# Mutating a minibinder against a bacterial Trm112 family protein

The target is a Trm112 family protein from bacteria.

Target sequence: MGNVNLDKDLLAILCCPETKQAVHLADEPLIERLNDQVARGELRNKAGQPVKEKLDGGLIRADRKILYPVRDDIPVMLIDEGIPLEPYL

Starting binder sequence: SLAELKKEYIEIARDIIWNFLQEYARDRRIGERHREAALEALDELSDSEELSRELRRIFRLMRRLILKIIERARRRAQ

Here is the predicted structure of the unmutated complex.
């Protein structure tokens, strides 16, 4: 599964809701690794809650520290639903 | 310039959406008031004759995104 179905112009203006840094579509291997953690119940969001739904994709912040999930072509741009990447890289 | 004006409008619309999302996440009741303000502002931008067709289309897409996020959040709360 490559890209999610997001409008290119919309993607160009989306940013991290916390820091306003740019975001980019995450590559498929990263999403696959995160989804393995979802299946094990081991993926945590910034609020400390287990991520129970499989990711269709994600928007990775320019500093590569946070990923915002994309599900059903909806970028979930909420600070607490962001996924800190450090434990899984 | 026209490019600078487009950037400013995009930044305004982006700030409206992000403020709405953060307030809605903190308190659903507060977020509902911000939802109305955000949608109204985006409607005014979408209808502005001063803006290009491409920019108005982007604002309509952002409006739909807000509505989808709210609907998803309501579904998960039930």
């Amino acid at each position: 599964m490559g890209n999610v179905n997001l409008d290119k112009d919309l993607l160009a203006i989306l940013c991290c809701p916390e820091t306003k840094q740019a975001v980019h579509l995450a590559d498929e291997p990263l999403i696959e690794r995160l989804n393995d953690q979802v299946a094990r119940g081991e993926l945590r969001n910034k609020a400390g809650q287990p991520v129970k739904e499989k990711l269709d994709g994600g928007l990775i912040r320019a500093d590569r520290k946070i990923l915002y999930p994309v599900r059903d072509d909806i970028p979930v741009m909420l600070i607490d639903e962001g996924i800190p990447l450090e434990p899984y890289l | 310039s026209l490019a600078e004006l487009k950037k400013e409008y995009i930044e305004i619309a982006r700030d409206i959406i992000w403020n709405f999302l953060q307030e809605y996440a903190r308190d659903r009741r507060i977020g509902e008031r911000h939802r109305e303000a955000a949608l109204e502002a985006l409607d005014e931008l979408s209808d502005s004759e001063e803006l290009s067709r491409e920019l108005r289309r982007i604002f309509r897409l952002m409006r739909r995104l807000i509505l989808k996020i709210i609907e998803r959040a309501r579904r998960r709360a039930q």

All structures and binding effects described here, however plausible, are computed rather than measured.

## L21K

L21, in the binder's first helix, rests against target M77 and L78. With lysine in its place, the variant is predicted to bind worse than the starting design, which remains the reference (the best design so far). No reliable binding pose emerges. A likely reason is the cost of placing a charge beside two hydrophobic side chains.

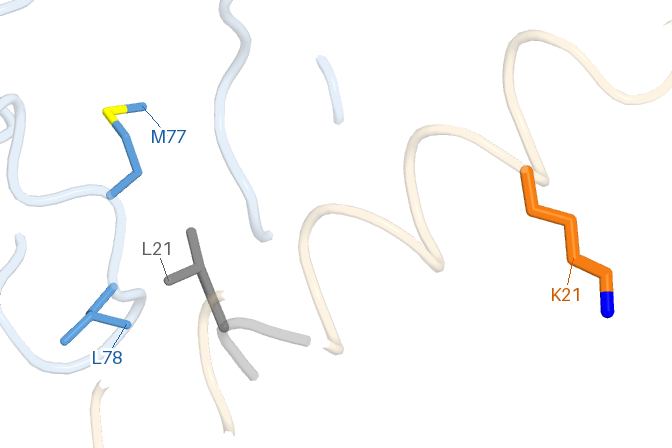
L21K is laid onto the earlier design's pose, with the old side chain in gray, the new one in orange, and target M77 and L78 in blue. The close-ups each come from a single predicted structure, whose polar contacts are dashed; some don't hold up in repeat predictions, and the text doesn't count them.

## L21A

The same leucine, beside target M77 and L78, now becomes alanine. This variant scores about level with the reference and is not kept. A21 only grazes target L78, but binder Q22 gains packing against L78 and hydrogen bonds to the backbone of target M77 and I79. These gains may offset the lost leucine contacts.

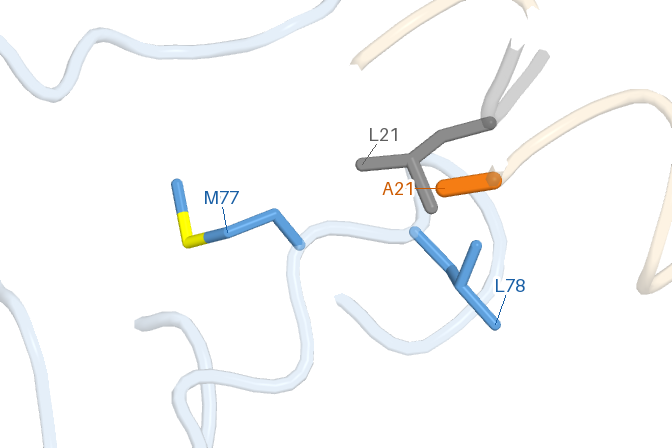
L21A is shown beside target M77 and L78.

## A25T

One turn further along helix 1, A25 barely reaches target L78. Threonine here is predicted to bind better, and the variant becomes the reference. T25 packs against target L78, while binder L21 loses that contact. Binder Q22 gains hydrogen bonds to the backbone of target M77 and I79, and binder L65 meets target L10. The slightly larger side chain probably fills space that alanine leaves open.

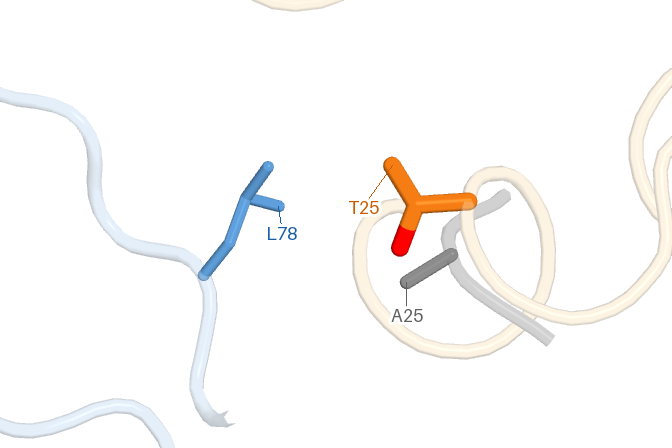
A25T is shown with target L78.

## R14Y and I69V

R14 in helix 1 hydrogen-bonds to the backbone of target I13 and lies against C15, while I69 in helix 3 touches target L78. The double mutation scores below the reference and is dropped. V69 keeps its contact. Y14 packs against target L14 and C15 and bonds to the C15 backbone, while binder W18 loses its own bond to that backbone and its contacts with target L14 and P17. The two aromatic residues may be competing for one site.

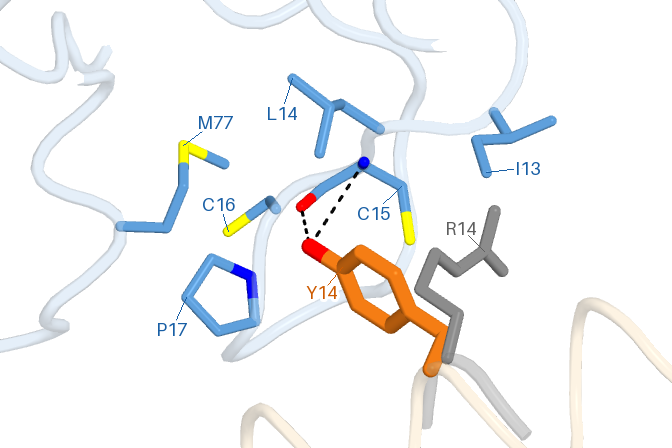
R14Y is shown with target I13 through P17 and M77.

## M62F and R76Y

Both positions lie in helix 3, where M62 contacts target I13 and R76 forms a salt bridge with target E81. Predicted binding is worse, so the reference stands. The variant cannot be placed on the target with confidence. A rigid ring may fit poorly where flexible methionine sits, or the lost charge pair may matter, but the two effects cannot be separated.

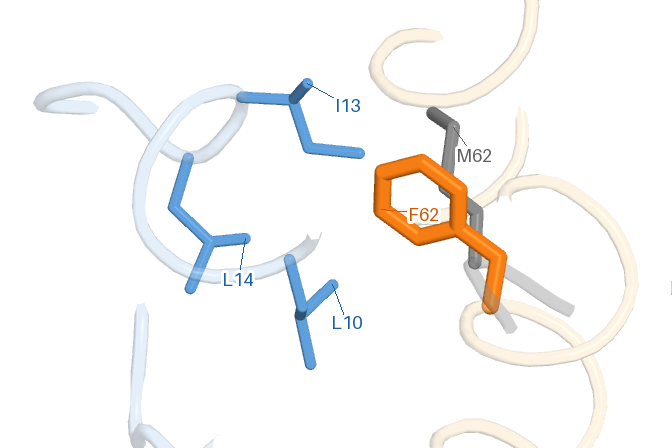
M62F is shown with target L10, I13 and L14.

## Q22W, R57I and R72K

Q22 in helix 1 touches target P17, L78 and I79 and hydrogen-bonds to the backbone of M77 and I79. In helix 3, R57 forms salt bridges with target D7 and D9, and R72 with target E53 and D72, while also lying against the like-charged target R71.

The variant scores far below the reference and is discarded. It has no dependable pose to inspect. Losing both the glutamine amide and the charge at position 57 plausibly removes polar anchors from two helices at once.

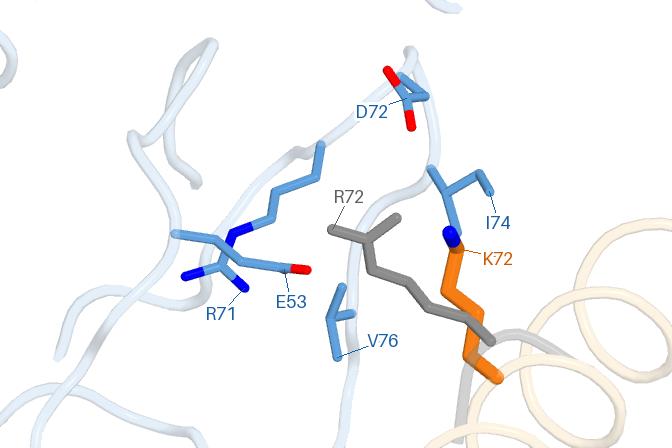
R72K is laid onto the earlier design's pose, near target E53, R71, D72, I74 and V76.

## I12L, W18H and L61A

In helix 1, I12 has no steady target contact, whereas W18 touches target L14, P17 and M77 and hydrogen-bonds to the C15 backbone. L61 in helix 3 lies against target D7. Together the mutations are predicted to bind better, and all three are carried forward.

H18 keeps the backbone bond and packs against target L14, C15 and M77, and A61 still meets target D7. The pose shifts, bringing binder L21, Y24 and R26 onto target P75, I74 and L78, respectively. Binder Q22 lets go of target I79, and binder R57 loses its bridge to target D7. Smaller side chains at 18 and 61 may let the helices settle differently, though no single mutation can take the credit.

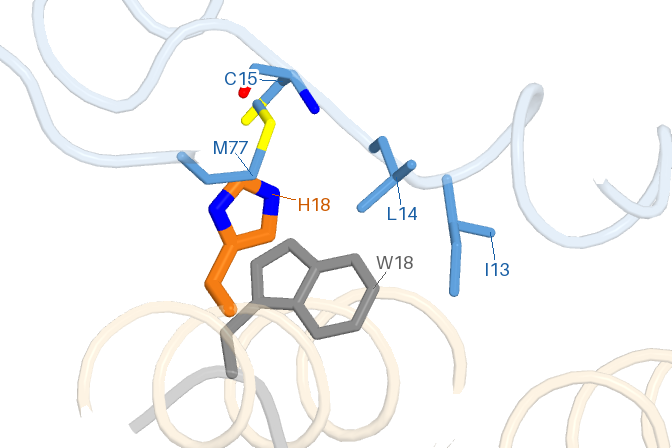
W18H is shown with target I13, L14, C15 and M77, with the old binder laid onto the new pose.

## K6R and S48D

Neither K6 in helix 1 nor S48 in a binder loop makes lasting contact with the target. The variant scores above the reference and replaces it. R6 and D48 make no steady target contact either, so the contacts do not explain the gain.

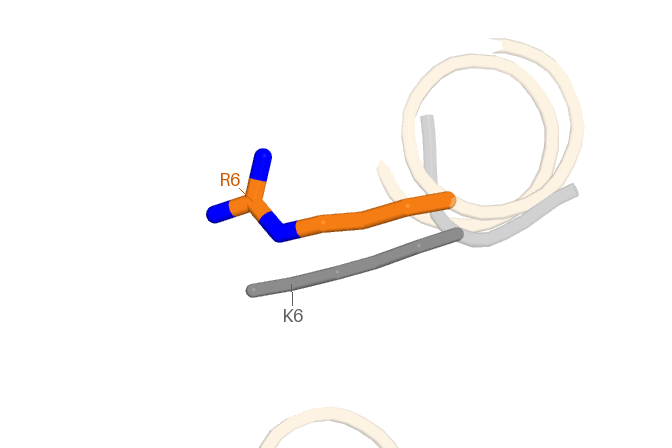
K6R is shown with no target residue close enough to draw.

## A13I and R57H

Binder A13, in helix 1, just brushes target I13, and R57 in helix 3 packs against target D9 and forms a salt bridge with it. This pair is predicted to bind far worse and is not kept. The new isoleucine does pack against target I13, but H57 hardly reaches D9. Binder H18 loses target L14 and M77, and binder A61 loses target L10. Histidine, shorter and mostly neutral, is probably a poor partner for the aspartate, and added bulk at binder position 13 may also disturb the fit.

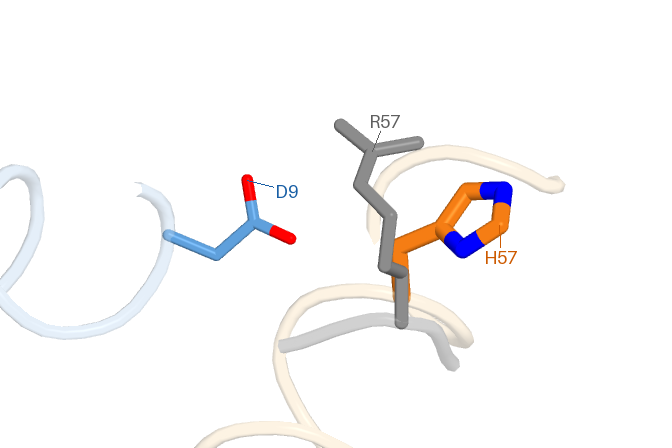
R57H is shown beside target D9.

## I69V and R72K

In helix 3, I69 now touches target I74, and R72 lies against target D72 in a salt bridge. The two mutations leave predicted binding essentially unchanged, and the reference stays. V69 and K72 preserve these contacts, K72 adds target I74, and binder K68 reaches target D73. Both sites seem to tolerate a swap that preserves their chemistry.

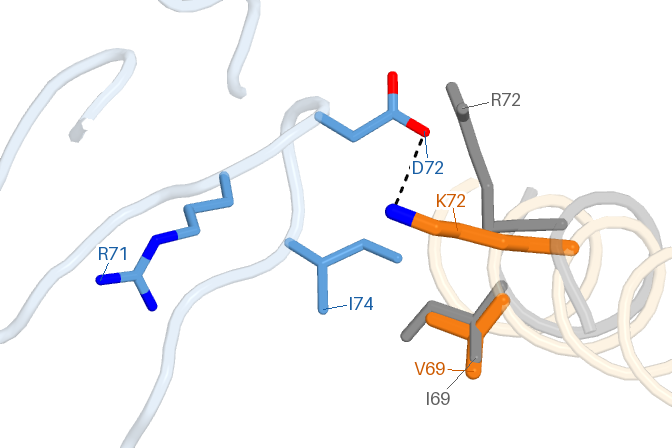
R72K and I69V are shown with target R71, D72 and I74.

## R14M, R26Y and R57N

In helix 1, R14 bonds to the backbone of target I13 and touches C15, and R26 rests on target L78. R57 in helix 3 pairs with target D9. The variant falls far below the reference and is set aside.

M14 packs against target I13, L14 and C15 without the hydrogen bond, and N57 only skims target D9. Y26 keeps target L78 and bonds to E81. Packing elsewhere is rearranged, and binder Q22 loses its bond to the target M77 backbone. The new contacts apparently cannot make up for the lost polar ones.

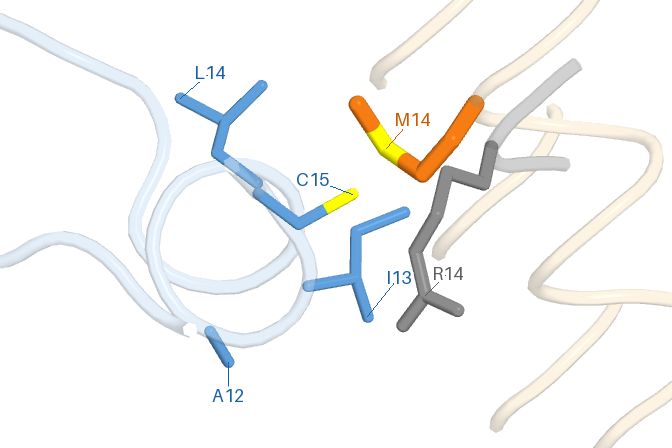
R14M is shown with target A12, I13, L14 and C15.

## L21I and R28I

L21 in helix 1 now contacts target P75 and M77, and R28, in a binder loop, lightly touches target E53. With isoleucine at both positions, the binder is predicted to bind worse, and neither mutation is kept. I28 has no steady contact, while I21 spreads across target P75 through L78. Despite further new packing, binder H18 loses target L14 and C15, including the backbone bond. Isoleucine branches close to the backbone and may push this part of the helix out of position.

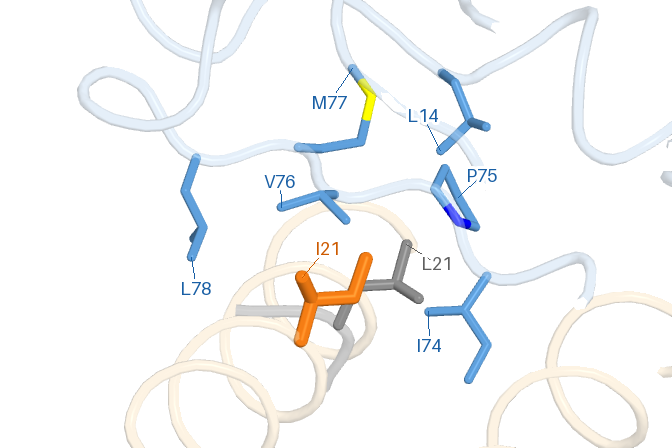
L21I is shown with target L14 and I74 through L78.

## I17V, L21A and L65F

In helix 1, I17 grazes target I13 and L14, and L21 lies against target P75 and M77. L65 in helix 3 touches target L10. This combination scores above the reference and takes its place.

V17 and A21 make only light contacts, but F65 spans target L6, L10, I74 and P75. Binder K68 gains target D73 and I74 and a hydrogen bond to the N5 backbone. Binder H18 loses target L14, and binder M62 loses target L10 and I13. The ring plausibly fills a hydrophobic patch, with the two smaller residues making room, although it is not tested alone.

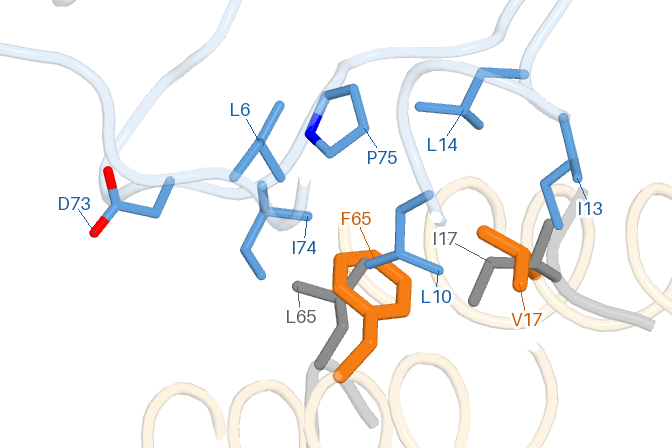
L65F and I17V are shown with target L6, L10, I13, L14, D73, I74 and P75.

## R14F, R57K and F65I

R14 in helix 1 holds the backbone of target I13 and touches C15. In helix 3, R57 pairs with target D9, and F65 covers target L6, L10, I74 and P75. Predicted binding is far worse, and the reference is retained. No trustworthy pose is found. Phenylalanine cannot supply arginine's hydrogen bond, lysine has a shorter reach, and isoleucine offers less surface than a ring, so any of the three could contribute.

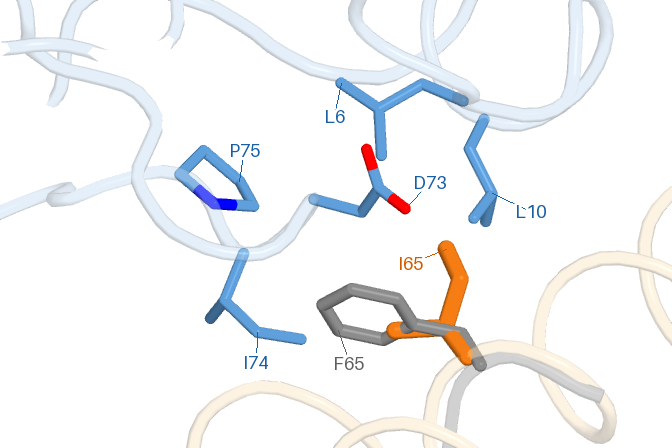
F65I is laid onto the earlier design's pose, near target L6, L10, D73, I74 and P75.

## D47Q

D47, in the binder's second helix, has no steady partner on the target. Glutamine scores about the same and is not adopted. It makes no lasting contact either, suggesting that this charge matters little.

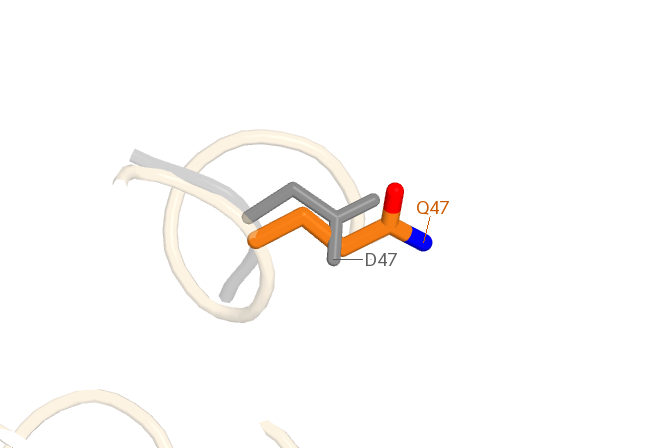
D47Q is shown with no target residue within drawing range.

## S46G

Neighboring S46, also in helix 2, likewise lacks a steady target contact. The glycine variant is predicted to bind worse and is dropped. G46 gains no contact, so the interface offers no explanation. Glycine's flexibility may destabilize the helix.

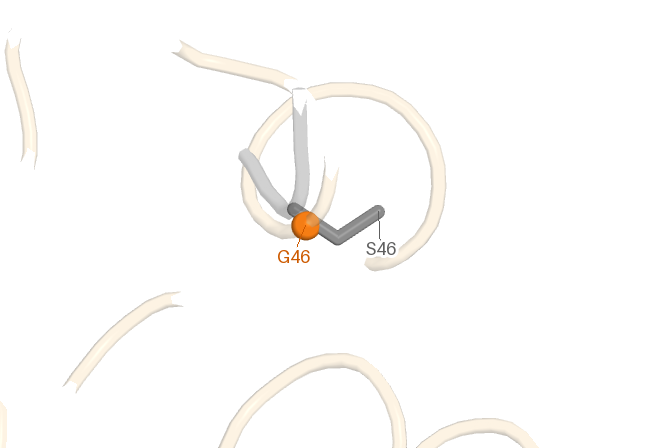
S46G is shown with no target residue near enough to appear.

## N19G, L45F and S46G

N19 in helix 1 and L45 and S46 in helix 2 all lack persistent target contacts. The triple mutation scores far below the reference and is discarded. None of the new residues engages the target steadily. The drop exceeds that of S46G alone, perhaps because a second helical glycine or the bulkier F45 further strains the binder's fold.

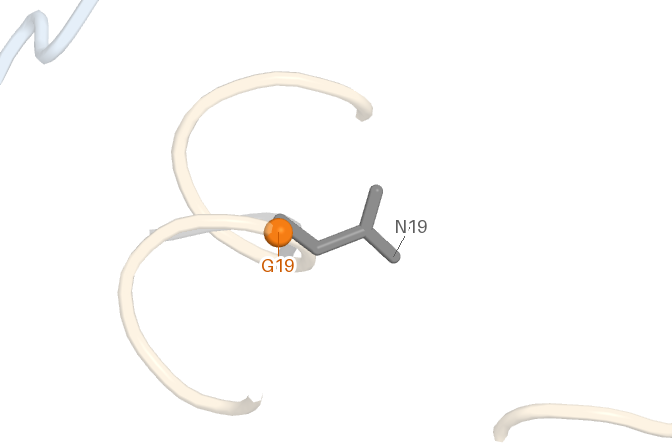
N19G is shown with no target residue close enough to include.

## Y24F

Y24 in helix 1 lies against target I74, and phenylalanine removes only its hydroxyl. Predicted binding is about the same, so the reference keeps tyrosine. F24 still meets target I74, which suggests that the ring provides the contact.

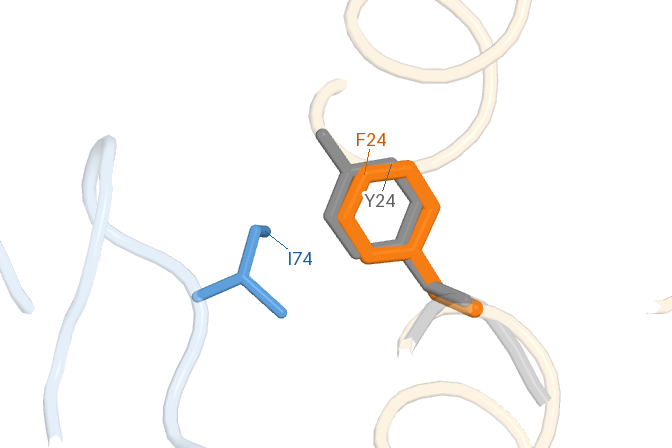
Y24F is shown beside target I74.

## The best design and what the target favors

Final binder sequence: SLAELRKEYIELARDIVHNFAQEYTRDRRIGERHREAALEALDELSDDEELSRELRRIFRAMRRFILKIIERARRRAQ

The best design overall carries K6R, I12L, I17V, W18H, L21A, A25T, S48D, L61A and L65F. It is predicted to bind far better than the starting design, and its interface is modelled with confidence.

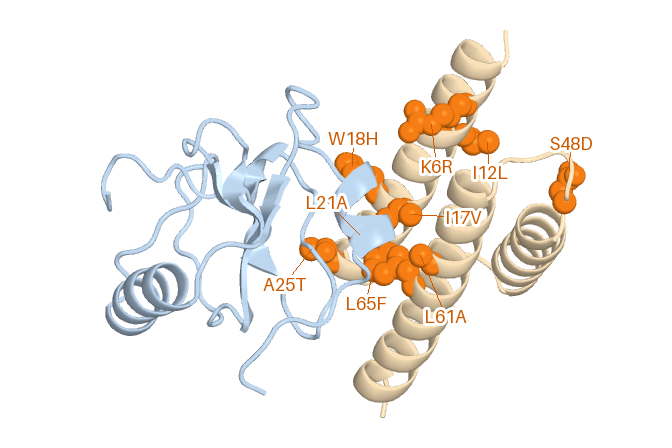
The final complex shows the target in pale blue and the binder in pale orange, with side chains that differ from the start as orange spheres.

Along helix 1, the predictions favor side chains that hydrogen-bond to the target's backbone: binder R14 to target I13, H18 to target C15, and Q22 to target M77. Around them, a modest threonine at 25 suits target V76 and L78, a ring at 24 meets target I74, and position 21 can be as small as alanine.

Along helix 3, they favor an aromatic residue at 65 over target L6, L10, I74 and P75, in a design with small residues at 17, 21 and 61. Basic side chains flank this patch: binder R57, R64 and R72 pair with target D9, D7 and D73, respectively, and binder K68 bonds to the backbone of target N5. Lysine appears acceptable at 72.

The predictions argue against replacing binder R14 or R57, since every variant that does so scores lower, although always alongside other mutations. They also disfavor lysine at 21, glycine within the helices, and extra hydrophobic packing that comes at the expense of hydrogen bonds to the target's backbone.